# Substitutions in a three-helix minibinder against the molybdenum cofactor carrier of Magnetococcus

Target, molybdenum cofactor carrier from Magnetococcus (possibly one domain of it): MLKKIISGGQTGVDRGALDAALSQGLLCGGWVPANRRAEDGPIPPRYPVRALVRGGYLVRNRLNVQDSDATLIITDGALSGGTARSVEFARRLGRPFLVLQITRCLQDADLLIKLCQWLKVYDVQVLNVAGPRESRKPGIYQLTRQFLVQLIKRSQDPCPLDQPYEGTPHNAL

Starting minibinder, 64 residues: FLEKALKSKNPEIREIAEPFEEVYKFVLKLNGYAMPEEQYKFIIRHLRNYLKARGLLSEDDDDE

All structures and binding effects described here come from a structure prediction model's own assessment of the interface; none was measured.

## The loop between binder helices 2 and 3

Variant M35H is predicted to behave as an improved binder, and it becomes the parent. Position 35 lies in the loop joining binder helices 2 and 3. Met35 packs against target Arg91, and His35 does the same. The new feature is next door, where binder Glu38 now forms a salt bridge with that arginine. A polar histidine may simply be a better neighbor than methionine for a charged pair.

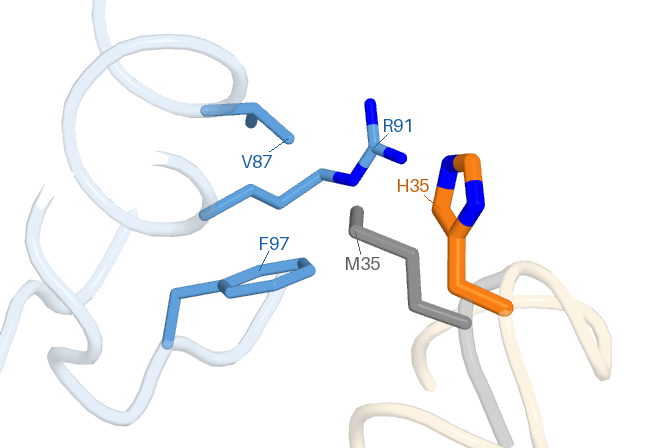
Close-up of M35H, with the old side chain in gray, the new one in orange and target residues Val87, Arg91 and Phe97 in blue. These views use one predicted model apiece and draw its polar contacts as dashes; the text follows the consensus of the predictions, so the two can differ.

## Helices 2 and 3 over the target strand and Tyr122

With V27T, N31H and H46F introduced together, the predicted affinity of the binder for the target rises sharply, and all three substitutions are carried forward. Positions 27 and 31 are on helix 2, facing the target strand that runs from Phe97 to Leu100. Thr27 keeps the contact of Val27 with target Leu98. Asn31 hydrogen-bonds to the backbone of target Phe97 and Val99; His31 keeps only the bond to Val99 but packs more broadly, over Phe97, Leu98 and Val99. On helix 3, His46 rests on target Tyr122, while Phe46 also covers Pro96. The added nonpolar and aromatic contact plausibly helps, although the shares of the three substitutions cannot be separated. Binder His35 loses its contact with Arg91 here, so that contact does not appear essential.

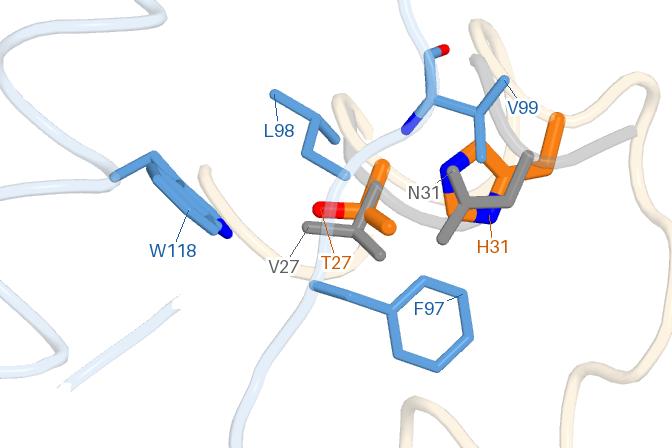
Close-up of N31H and V27T beside target residues Phe97, Leu98, Val99 and Trp118.

F42M in the binder: likely on par with the parent, which is retained. In helix 3, Phe42 covers target Gly94, Arg95, Pro96, Phe97 and Tyr122. Met42 keeps all of these except Phe97, and binder Glu38 also loses its contact with Phe97. Methionine is large and nonpolar too, which may be why the exchange is tolerated.

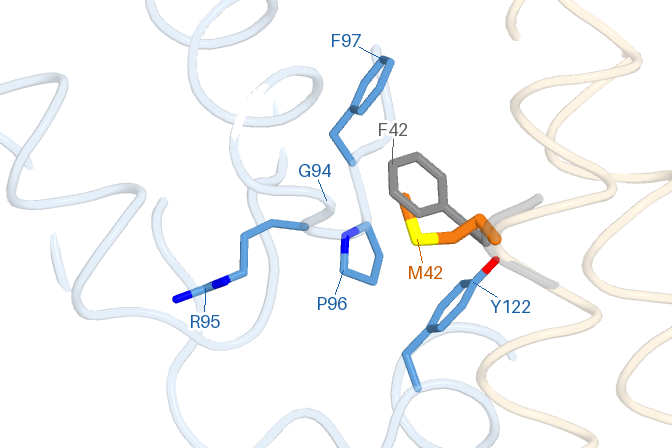
Close-up of F42M beside target residues Gly94, Arg95, Pro96, Phe97 and Tyr122.

The variant combining P19I, H31N and I43L is predicted to behave as a compromised binder, and none of its substitutions is kept. Position 19, near the start of helix 2, makes only marginal contact with target Gln117 and Val121 whether proline or isoleucine is present. Asn31 regains its bond to the backbone of Phe97 but gives up packing on Leu98 and Val99. On helix 3, Leu43 has a weaker hold on target Tyr122 than Ile43. Lost nonpolar contact may explain the decline, but the combination leaves open which substitution is responsible.

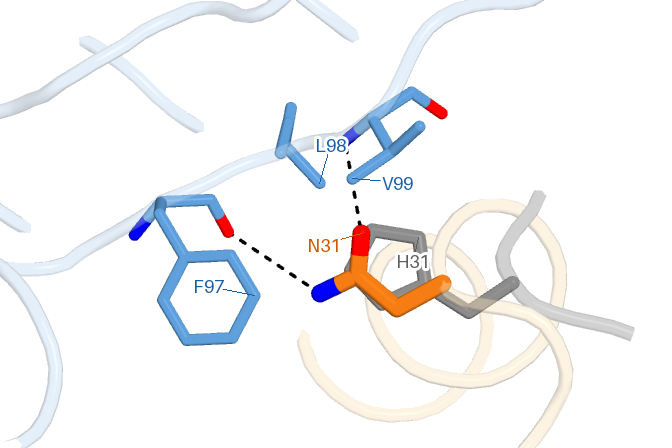
Close-up of H31N beside target residues Phe97, Leu98 and Val99.

## Binder positions 20 and 26, with their helix 3 neighbors

With F20H and E38D, the predicted affinity falls steeply, and the parent stands. Phe20, on helix 2, packs against target Val121, and His20 still touches it. Asp38, on helix 3, keeps the salt bridge with target Arg91 but no longer reaches Phe97. That loss alone is a weak explanation, since F42M brought it about at no predicted cost. A likelier contributor is the polarity of histidine against a nonpolar valine, though the pair was not tested separately.

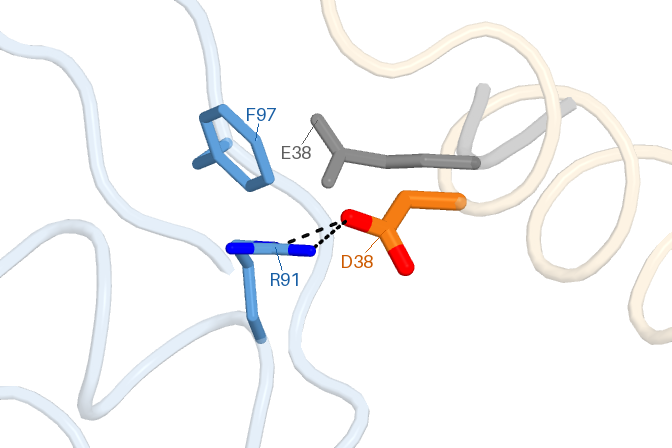
Close-up of E38D beside target residues Arg91 and Phe97.

F20Y with Q39K in the binder: likely a poorer binder than the parent, which remains in place. Tyr20 still packs on target Val121. Position 39, on helix 3, sits at the margin: Gln39 grazes target Phe97 and Tyr122, and Lys39 only Tyr122. Binder Glu38 and Phe42 both lose contact with Phe97. The hydroxyl of tyrosine may be unwelcome near Val121, but Q39K could equally contribute.

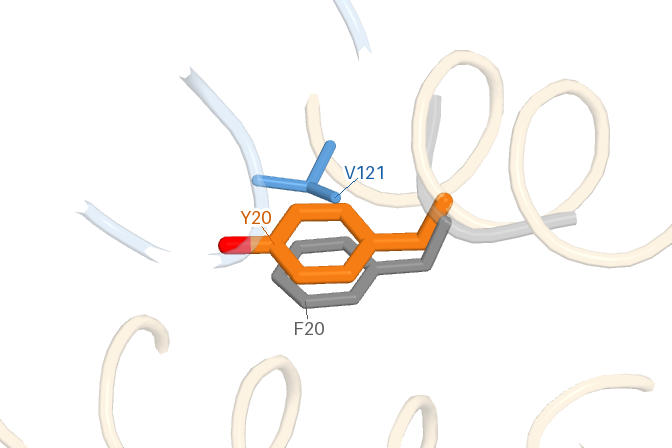
Close-up of F20Y beside target residue Val121.

The variant carrying F26H and Q39D is predicted to behave as a severely compromised binder, and it is set aside. In the parent, Phe26 on helix 2 reaches target Leu98, Leu111, Lys114 and Leu115, a largely nonpolar pocket. With both substitutions present, the model no longer places the binder reliably, so no contacts can be compared. Histidine is a more polar occupant for such a pocket, which may underlie the loss, with some doubt because Q39D came with it.

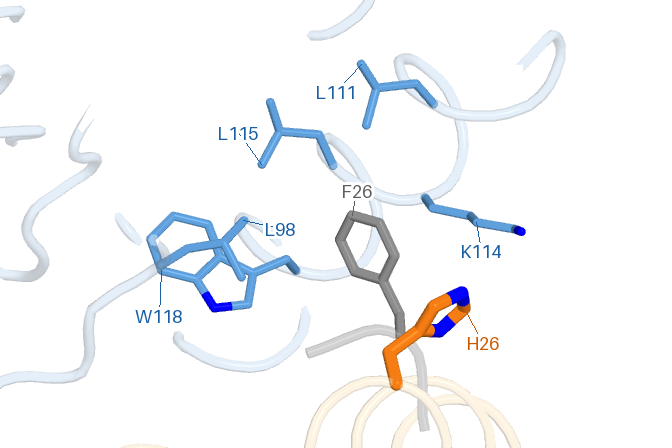
Close-up of F26H, laid onto the pose of the earlier design, with target residues Leu98, Leu111, Lys114, Leu115 and Trp118.

## Binder positions 30, 42, 43 and 46

With L30V and F46I, the predicted affinity falls by a large margin, and the parent is unchanged. Leu30, on helix 2, packs on target Leu98 and Leu100, and the shorter Val30 still touches both. Ile46 holds on to target Tyr122 but gives up Pro96. Both replacements are nonpolar, so polarity is not the issue; less side-chain bulk, and at position 46 the missing aromatic ring, are plausible reasons.

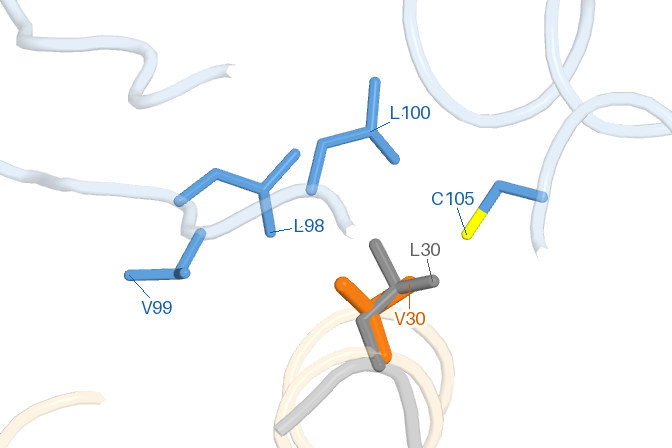
Close-up of L30V beside target residues Leu98, Val99, Leu100 and Cys105.

E22R with F46Y in the binder: likely a poorer binder than the parent, so neither is adopted. Residue 22, on helix 2, merely brushes target Gln117 as glutamate or as arginine. Tyr46 retains the contacts of Phe46 with target Pro96 and Tyr122. The contacts therefore do not explain the drop; the added hydroxyl at position 46 and the reversed charge at position 22 are both candidates.

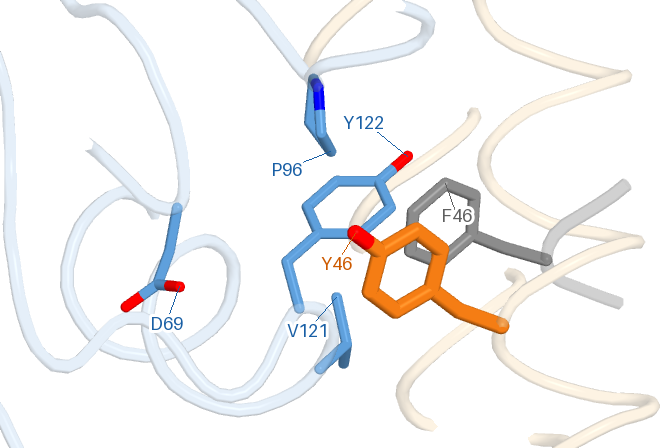
Close-up of F46Y beside target residues Asp69, Pro96, Val121 and Tyr122.

The variant with L30V and I43A is predicted to behave as a compromised binder, and the parent is kept. Here Val30 touches target Leu100 but not Leu98. Ala43 loses the side-chain packing of Ile43 on target Tyr122, leaving a hydrogen bond from its own backbone to that residue. Binder Val23 and His35 gain contacts with Tyr122 and Phe97 respectively, without making up the difference. Both new side chains are smaller, which may leave the nonpolar surface less well covered.

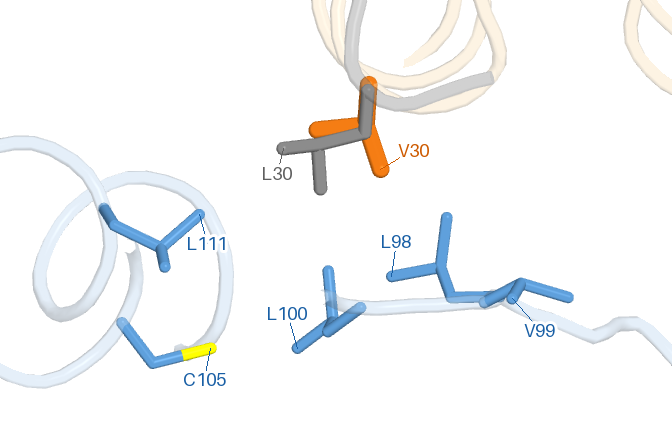
Close-up of L30V beside target residues Leu98, Val99, Leu100, Cys105 and Leu111.

With E22M, F42N and F46M, the predicted affinity drops far below that of the parent, which is retained. Met22 gains firmer contact with target Gln117. Asn42, however, keeps only a slight touch on Tyr122 where Phe42 covers five target residues, and Met46 contacts Tyr122 but not Pro96. Because methionine is tolerated at position 42, the small, polar asparagine is a reasonable suspect there, although F46M may add to the loss.

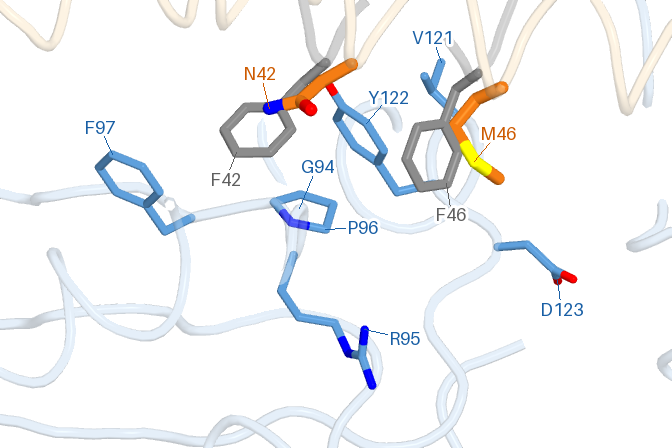
Close-up of F42N and F46M beside target residues Gly94, Arg95, Pro96, Phe97, Val121, Tyr122 and Asp123.

## The far end of the helix 3 contact surface

Y50R with K52R in the binder: likely a better binder than the parent, and the pair is carried forward. Tyr50 has no lasting contact with the target, whereas the side chain of Arg50 hydrogen-bonds to the backbone of target Lys120 and Val121. Position 52 has no lasting contact before or after, and K52R preserves its positive charge. The new hydrogen bonds are the likeliest source of the gain, though the two substitutions were not separated.

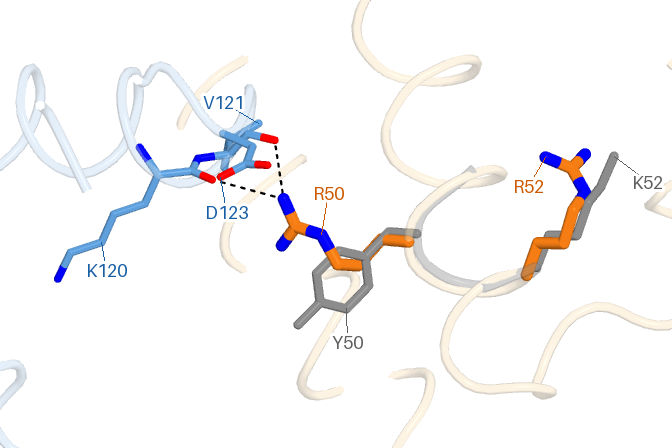
Close-up of Y50R and K52R beside target residues Lys120, Val121 and Asp123.

## Helix 2 and helix 3 against the target's helical face

The variant with E22D, F26Y and F46D is predicted to behave as a severely compromised binder, and the parent, now with Arg50 and Arg52, is unchanged. The model offers no dependable placement for this design, so its contacts cannot be read. Two substitutions bring polar groups to positions where phenylalanine meets mostly nonpolar target residues, and Asp46 also adds a negative charge. Either could be damaging, and the combination does not say which matters more.

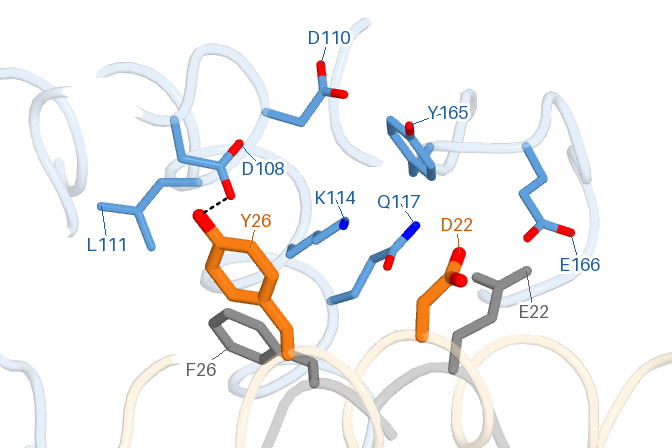
Close-up of F26Y and E22D beside target residues Asp108, Asp110, Leu111, Lys114, Gln117, Tyr165 and Glu166.

With L30M, I43L and F46H, the predicted affinity falls, and none of the three is kept. Met30 retains target Leu98 and Leu100 and adds Arg104, but binder Lys29 now lies close to that arginine, and like charges repel. Leu43 again holds target Tyr122 only loosely. His46 touches the same residues as Phe46, Pro96 and Tyr122, with a more polar ring. Any of these changes could contribute.

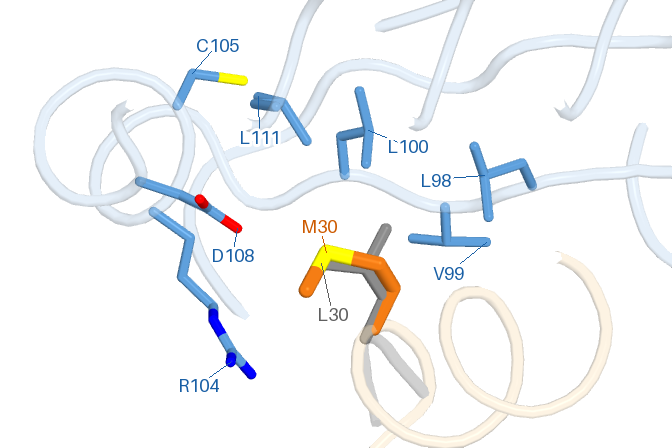
Close-up of L30M beside target residues Leu98, Val99, Leu100, Arg104, Cys105, Asp108 and Leu111.

## The start of helix 2

E15R in the binder: likely on par with the parent, which stays as it is. Position 15 makes no lasting contact with the target as glutamate or as arginine. That fits the neutral prediction, even though the side chain's charge is reversed.

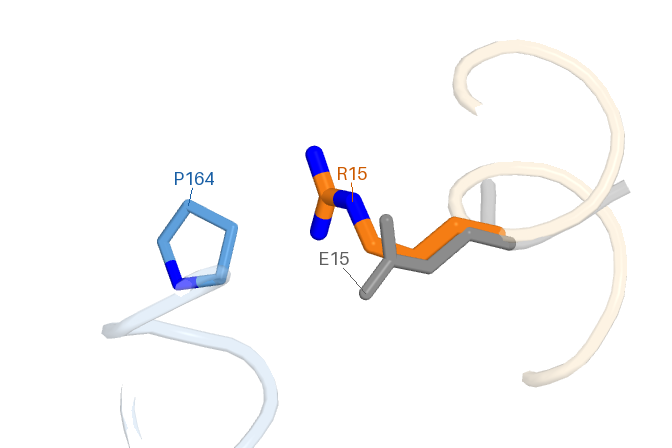
Close-up of E15R beside target residue Pro164.

## Binder positions 46 and 27 examined singly

Variant F46L is predicted to behave as a severely compromised binder, and Phe46 remains. Leu46 packs on target Tyr122 but loses Pro96. Binder Val23 picks up Tyr122, while Arg50 gives up its bond to the backbone of Lys120. As the only substitution, F46L is answerable for the whole decline. Leucine is nonpolar but lacks an aromatic ring, which suggests that grease alone is not enough here.

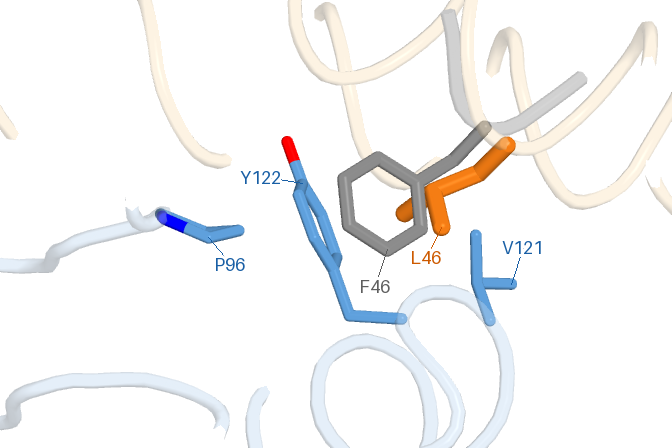
Close-up of F46L beside target residues Pro96, Val121 and Tyr122.

With T27N, the predicted affinity falls steeply, and Thr27 is retained. Thr27 packs on target Leu98; Asn27 makes only faint contact with Leu98, Trp118 and Tyr122. This too is a single substitution, so the loss belongs to it. The amide of asparagine is probably a poor partner for Leu98, whereas threonine still offers a methyl group.

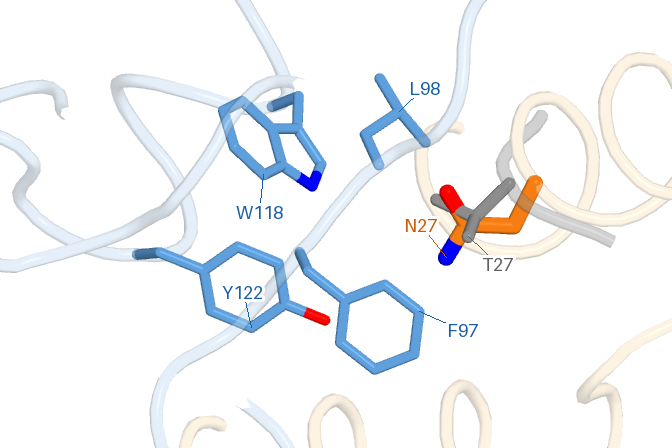
Close-up of T27N beside target residues Phe97, Leu98, Trp118 and Tyr122.

## The best design and what this target asks of a binder

The best design overall is the parent reached with Y50R and K52R. It differs from the starting minibinder by M35H, V27T, N31H, H46F, Y50R and K52R, and is predicted to bind far better.

Best design: FLEKALKSKNPEIREIAEPFEEVYKFTLKLHGYAHPEEQYKFIIRFLRNRLRARGLLSEDDDDE

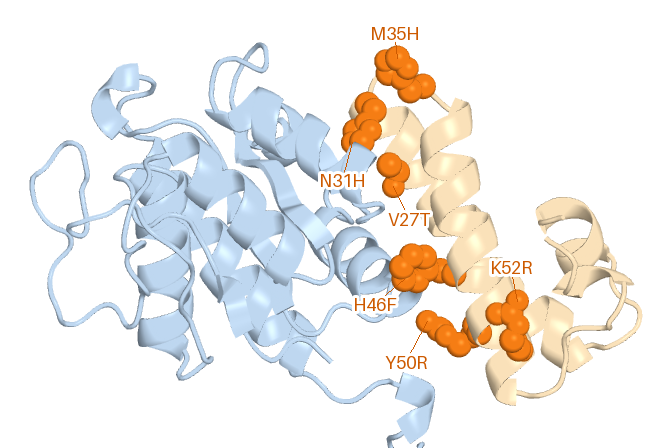
The whole complex of the best design, with the target in pale blue, the binder in pale orange and the side chains that differ from the start as orange spheres.

The predictions favor a binder that lays two helices over a largely nonpolar surface and adds a few well-placed polar contacts at its edges. The clearest lesson is at position 46, over target Pro96 and Tyr122. Phenylalanine is favored; leucine alone is strongly disfavored, and every other replacement tried there belongs to a losing design. Position 27, against Leu98, favors a small side chain with some nonpolar character, such as threonine, and disfavors asparagine.

Elsewhere on helix 2, the predictions favor phenylalanine at position 20 against Val121 and at position 26 among Leu98, Leu111, Lys114 and Leu115. Polar or hydroxyl-bearing rings at either position appear only in losing combinations, so this advice is less certain. Leucine at position 30 and isoleucine at position 43 have similar, unisolated support. Position 42 calls for a large nonpolar side chain: phenylalanine and methionine are predicted to be equivalent, while asparagine is a doubtful choice.

Among the polar contacts, histidine at position 31 is favored for combining packing on the strand with a hydrogen bond to the backbone of Val99, though it was never tested alone. Glutamate at position 38 pairs with Arg91, and arginine at position 50 reaches the backbone of Lys120 and Val121. Position 15, which lies away from the contact surface, appears free to vary. What the predictions most advise against is placing small, polar or charged side chains where the binder covers Leu98, Pro96 and Tyr122.